# Minibinder contacts on a GIY-YIG domain-containing protein

An arginine stood out on the target surface, where histidine, aspartate and glutamate side chains from the starting minibinder converged on it. The target was a GIY-YIG domain-containing protein from Actinomycetota, possibly just one domain of it. All structures and binding effects described here came from computation, not from measurement.

Target sequence: MPDPATYRPAPGSIPVEPGVYRFRDAHGRVIYVGKAKSLRSRLTSYFADVAHLHPRTRQMVTTAAKVEWTVVNTEVEALQLEYNWIKEFDPRFNVRYRDDKSYPALAVTLNEEFPG

Starting binder sequence: DELREALRNLVIAIKNGNIHFQHEAKDKIEDILKEKGIIKEGENHEPFYNELVKAFLKGDEKKFFELIREKYGSAFEEYIKELEELVKEFISQ

Folding the sequences together gives this model.
Amino acid sequence: MPDPATYRPAPGSIPVEPGVYRFRDAHGRVIYVGKAKSLRSRLTSYFADVAHLHPRTRQMVTTAAKVEWTVVNTEVEALQLEYNWIKEFDPRFNVRYRDDKSYPALAVTLNEEFPG
Amino acid sequence: DELREALRNLVIAIKNGNIHFQHEAKDKIEDILKEKGIIKEGENHEPFYNELVKAFLKGDEKKFFELIREKYGSAFEEYIKELEELVKEFISQ
């Protein structure tokens, strides 16, 4: 498994703005897509202490070889871009998100996804 | 209540190993607590959530609730009983 330190972005290079990010494996395939209210906080957390990550999250980070991001201006933009990338790339570490109906995601989407 | 449901979703997402839903539940909790004036915008809560996940996966129910009480105080007090039952169910698997 690759060492995440080999592709970890320099902390100062990660913007503090909200954004959408994606992890790619060594073959260039997108394996995980996420959004963050602060790209710096979220992305730094993946690399700061890999041993404390959830086992599935740790597997994702150690499988990846690259991380990329796009800054967005609004929460709605973040949600739309995240959705589009998940649909486009079908990332294997997002599978449970699409198939798990036990979460009240629809209620969250109606009330929280479009706050303004 | 939205906070109770967001807490329930976080526990379920941790148990199921769902990376994306863990983040969605965390963000929802933070939105609610910010709206209520309990936490500040811009604080980095990611280390706290890493500790919470660690406690959950080790089955350390007491540490799990200690972390929540320390971080969020009385905001969770009225939900503690129900949440304890849910966490006990998932930890004792």

That arginine, target R42, formed a basic patch with K35 and K37. The binder's second helix ran from this patch to target E82 and a hydrophobic site around Y32, while its first and third helices met target H54. Every replacement below was made in the binder.

## The first loop and its flanking helices

In trial 1, N16D+G17P lowered predicted affinity. Binder N16 had only grazed target D100 and Y103, whereas D16 made a backbone hydrogen bond to target H54, and P17 rested against target R56. The binder shifted, its F21 left target Y97, and its E51 came near the like-charged target D49. Putting a rigid proline in place of a loop glycine may have cost more than the new contacts returned.

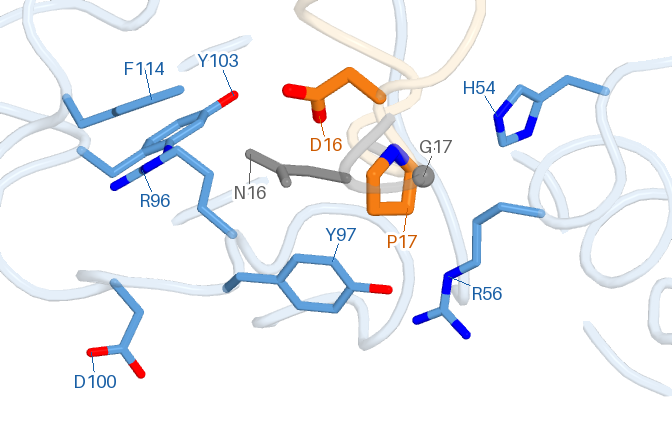
N16D+G17P near target H54, R56, D100 and Y103, with old side chains in gray, new ones in orange and target residues in blue. Here and below, any dashes link polar atoms that lie close in one sampled model; only those that persist from model to model count as bonds in the text.

With H20F+K54N in trial 2, computed binding went down sharply. Binder H20 had hydrogen-bonded to target E82 and lain against Y97, and binder K54 had hydrogen-bonded to target H52. The variant could not be placed reliably on the target. Phenylalanine cannot replace histidine's hydrogen bond to a carboxylate, a plausible cause, although the two replacements were not separated.

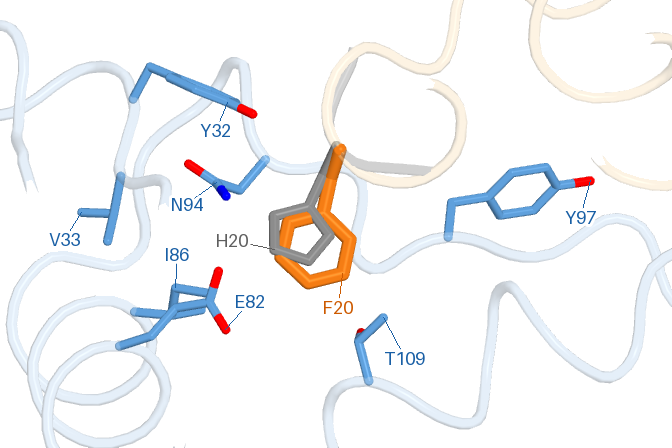
H20F among target Y32, E82, I86 and Y97.

Trial 3, Q22S+I68L, left predicted binding about the same. Serine gave up binder Q22's faint touch on target H54, and position 68 had no lasting target contact with either side chain. Binder F21 and D27 lost some packing at no evident cost. The starting design remained the running best.

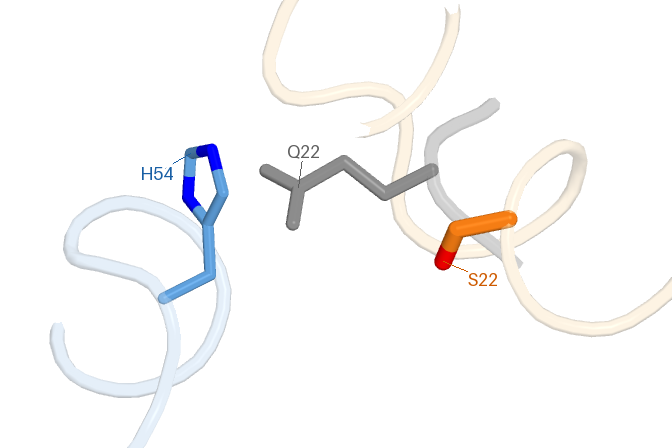
Q22S beside target H54.

Predicted affinity rose with N16Y+N18W in trial 4. Binder N18 had only brushed the target, but W18 lay against target R96, Y97 and L110 and hydrogen-bonded to the Y97 backbone. Binder Y16 remained as peripheral as the asparagine before it, and binder F21 left target Y97 as the pose shifted. The indole's broad face and NH donor suggest that tryptophan mattered more, though it was not tried alone. Both replacements were carried forward in the new running best.

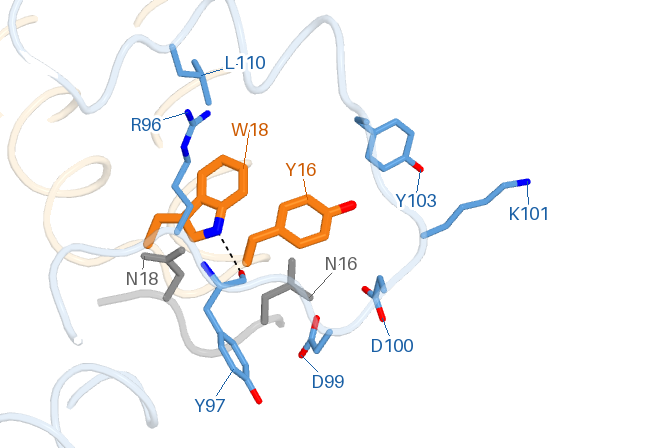
N16Y+N18W near target R96, Y97, Y103 and L110.

## Around target E82 and H54, and along the first helix

In trial 5, the I14T+H20K variant was predicted to bind far more weakly than the running best. Binder position 14 kept its backbone hydrogen bond to target H54, and K20 exchanged histidine's hydrogen bond for a salt bridge with target E82. However, the binder moved, separating its W18 from target R96 and its E24 from target K35. The longer lysine may have reached E82 at its neighbors' expense, or threonine may have supported the first helix less well.

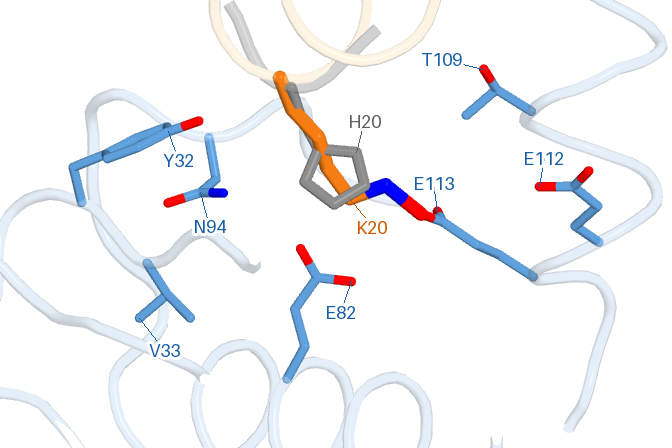
H20K with target Y32, E82 and N94.

Trial 6, I12L+Q22L, weakened predicted binding. Binder position 12 moved from target L106 to Y103, and L22 settled against target H54, which glutamine had hardly reached. Other packing appeared in the shifted pose, but binder W18 traded target R96 for V95 and binder E46 left target S41. The added hydrophobic contact apparently did not repay the rearrangement.

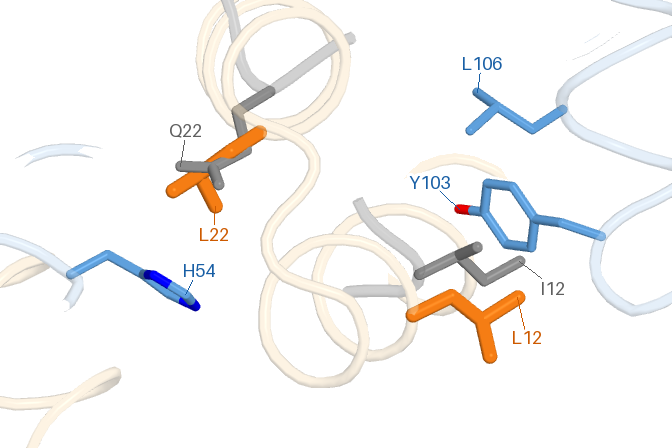
I12L+Q22L with target H54, Y103 and L106.

For R8K+I12G, trial 7, predicted affinity fell steeply. Binder R8 had made no consistent target contact, while I12 had leaned on target L106, and no dependable bound arrangement emerged for the variant. Glycine removes a hydrophobic side chain and tends to loosen helices, making it a likelier cause than the conservative lysine.

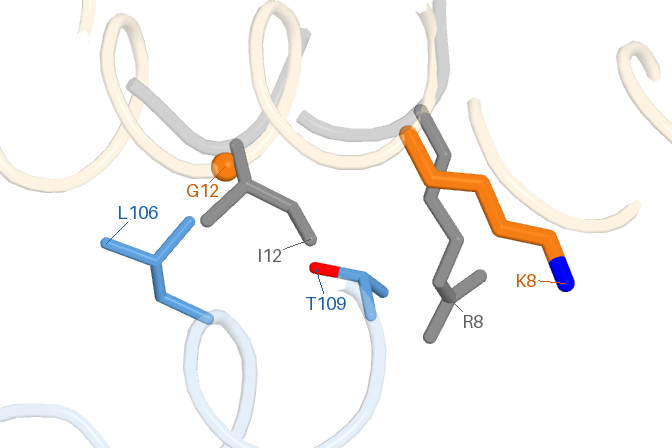
R8K+I12G with target L106 and T109.

H20N+Q22N in trial 8 was predicted to be very harmful. Binder H20 had both packed against and hydrogen-bonded to target E82, whereas binder Q22 had merely skimmed target H54. The variant's position was too uncertain to assign new contacts. Asparagine can donate hydrogen bonds, but it may have lacked the reach and ring surface of histidine.

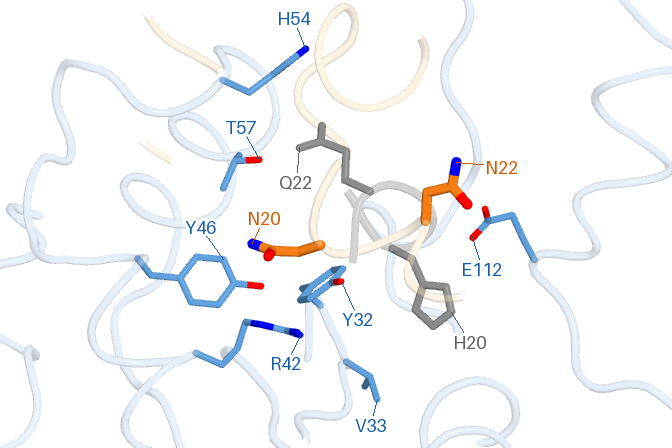
H20N+Q22N laid onto the earlier design's pose, near target Y32, Y46, H54 and T57.

## The basic patch and its rim

Computed binding went up in trial 9 with N44D+F90L. Binder N44 had rested on target S41, which D44 only grazed, and position 90 made no regular target contact before or after. The contacts did not explain the gain. An extra negative charge may have suited the basic target surface, or leucine may have helped the binder's fold. This variant became the running best, and both replacements were kept.

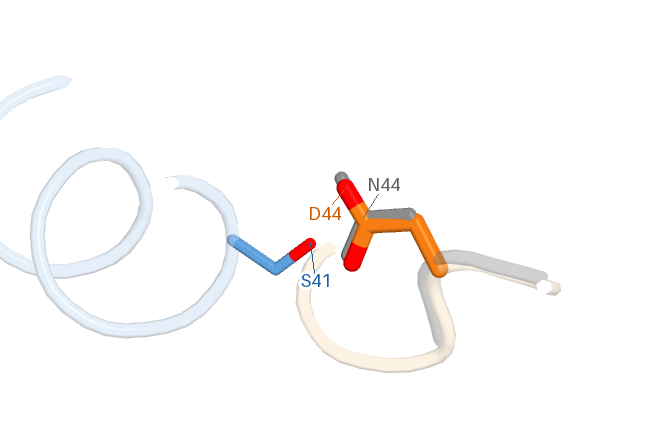
N44D beside target S41.

Trial 10, H23D+E30D, made predicted binding much weaker. Binder H23 had lain against target R42 and hydrogen-bonded to Y46. D23 kept those contacts and added a salt bridge to target R42 and a hydrogen bond to Y32, while binder position 30 lost its light touch on target K37. Elsewhere, binder E24 lost its salt bridge to target K35, and binder N50 its hydrogen bond to the target S45 backbone. Those losses, or the cost of stripping water from a carboxylate, may have outweighed the local gains.

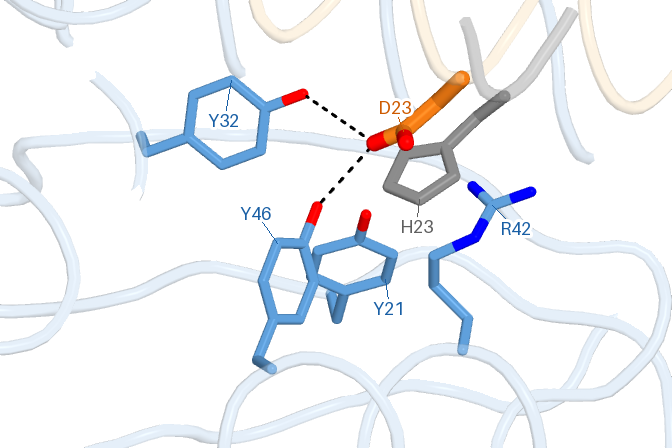
H23D among target Y21, Y32, R42 and Y46.

In trial 11, H23D+K54R sent computed binding far down. Binder R54 sat against target H52 as lysine had. The pose shifted, D23 formed the same contacts as in trial 10, and the same links to target K35 and S45 disappeared. A similar result with a different companion replacement pointed to D23 as the probable cause.

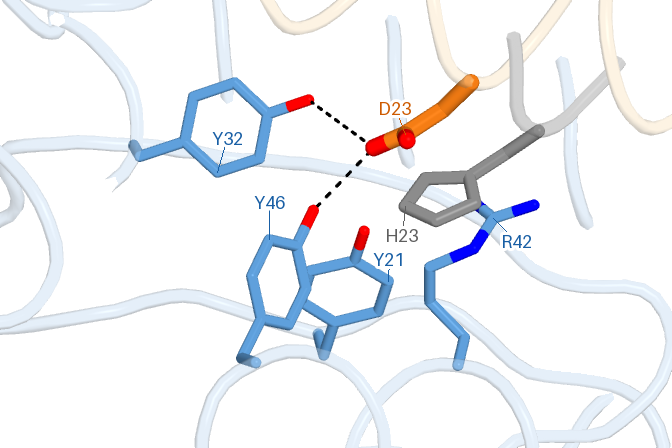
H23D in the H23D+K54R variant, with target Y21, Y32, R42 and Y46.

F21L+K54R, trial 12, was predicted to be harmless, with binding essentially unchanged. Leucine took over phenylalanine's contact with target R96, and binder R54 added a hydrogen bond to its packing against target H52. The binder shifted, gaining some packing and losing some. The running best stayed as it was, and the apparent tolerance of R54 strengthened the case against D23.

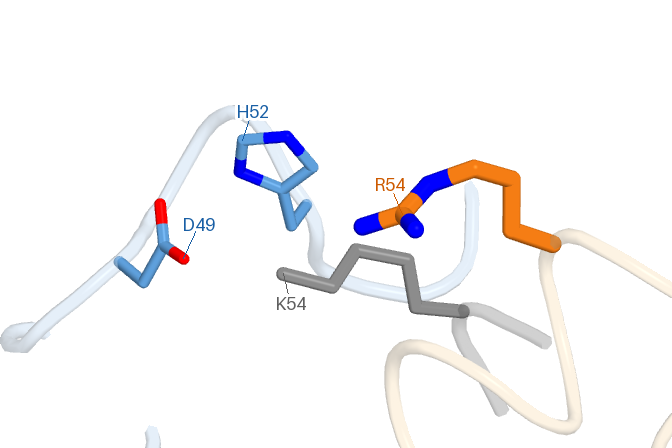
K54R near target D49 and H52.

## The span from target R96 to K37

Predicted affinity fell with W18E+H23N in trial 13. Binder W18 had by then been lying against target R96 and R98, but E18 only brushed V95, despite a charge complementary to those arginines. Binder N23 kept histidine's contacts and added a hydrogen bond to target Y32. In the shifted pose, binder H20 lost target E82 and binder E24 lost target K35. Either replacement could have contributed, since the K35 bridge also broke in both D23 variants.

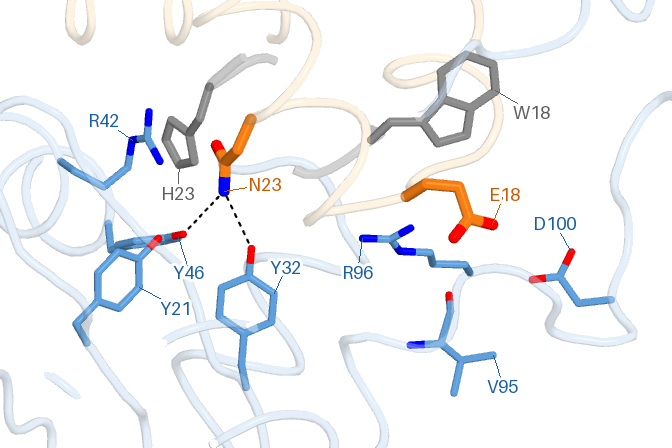
W18E+H23N with target Y32, R42, Y46, V95 and R96.

The G17L+E24K variant of trial 14 was predicted to bind much more weakly. Binder G17 had lightly touched target H54 and R56, and binder E24 had paired with target K35 despite the nearby acidic E82. No trustworthy pose was found after the change. Lysine may have been repelled by target K35, and leucine may have strained a loop suited to glycine.

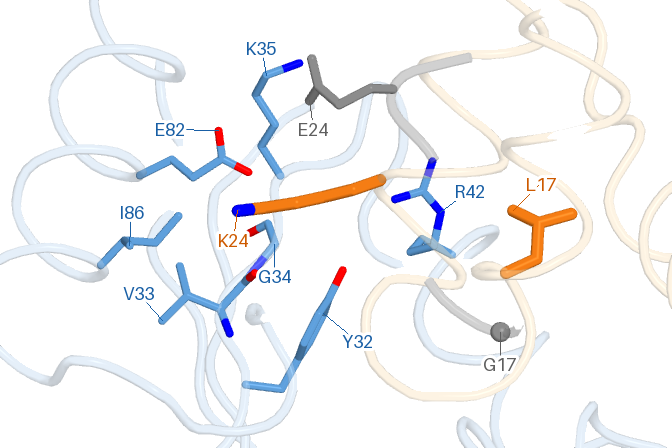
G17L+E24K laid onto the earlier design's pose, near target Y32, K35, R42 and E82.

With Y16R+E24R in trial 15, computed binding went down. Binder Y16 had been marginal, whereas R16 formed a salt bridge with target D100 and rested on Y103. Binder R24 paired with target E112 in place of K35, and binder F21 gained contact with target L110. The new ion pairs seemingly did not make up for the lost one.

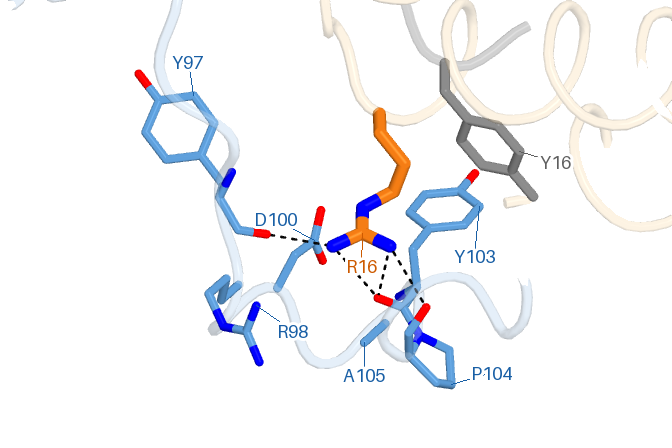
Y16R near target Y97, R98, D100 and Y103.

Trial 16, D27E+E30Y, was predicted to be harmful. Binder D27 had formed salt bridges to target K35 and R42 while lying against K37, and E27 kept R42 and K37 but lost K35. Binder Y30 gave up glutamate's faint contact with target K37, and binder H20 no longer packed against target E82. Since position 27 kept its charge, side-chain length may have mattered, though tyrosine could share the blame.

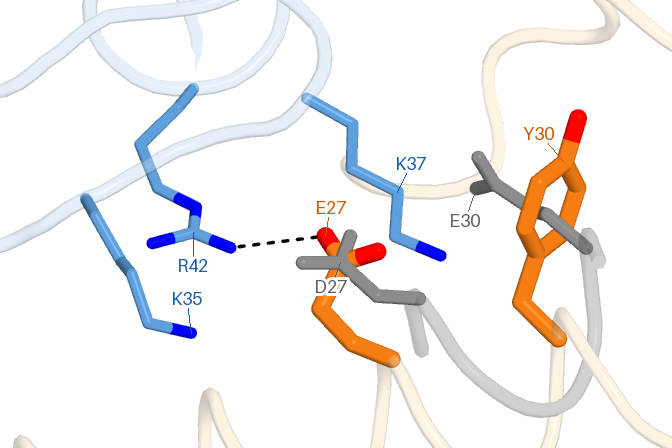
D27E+E30Y with target K35, K37 and R42.

## The whole interface

The best design overall came from trial 9 and carried N16Y+N18W+N44D+F90L. It was predicted to bind far more tightly than the start, with a confidently modelled interface.

Final binder sequence: DELREALRNLVIAIKYGWIHFQHEAKDKIEDILKEKGIIKEGEDHEPFYNELVKAFLKGDEKKFFELIREKYGSAFEEYIKELEELVKELISQ

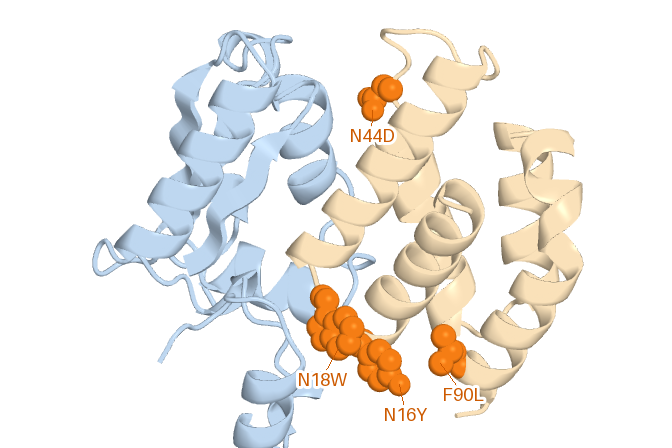
The final complex, with the target in pale blue, the binder in pale orange and the side chains from N16Y+N18W+N44D+F90L as orange spheres.

The predictions favored acidic binder side chains facing the target's basic patch: E24 at K35, a short D27 between K35 and R42, D31 at K37 and E46 at R42. They favored histidines at binder positions 20 and 23, against target E82 and target R42 and Y46 respectively, and a large aromatic at position 18 against target R96 and R98. Binder I19 filled the site formed by target Y32, T57, M60 and F93, and binder V53 and L57 covered target H54, although these hydrophobic residues, like D31 and E46, were never varied. Binder positions 21 and 54 tolerated conservative replacements.

Because replacements came in pairs, lessons about single positions remained inferences. The predictions argued against positive charge at binder position 24, aspartate at 23, glycine at 12, and replacing G17 or H20. They favored preserving the links to target K35, E82 and R96 over adding salt bridges or hydrogen bonds that came at their expense.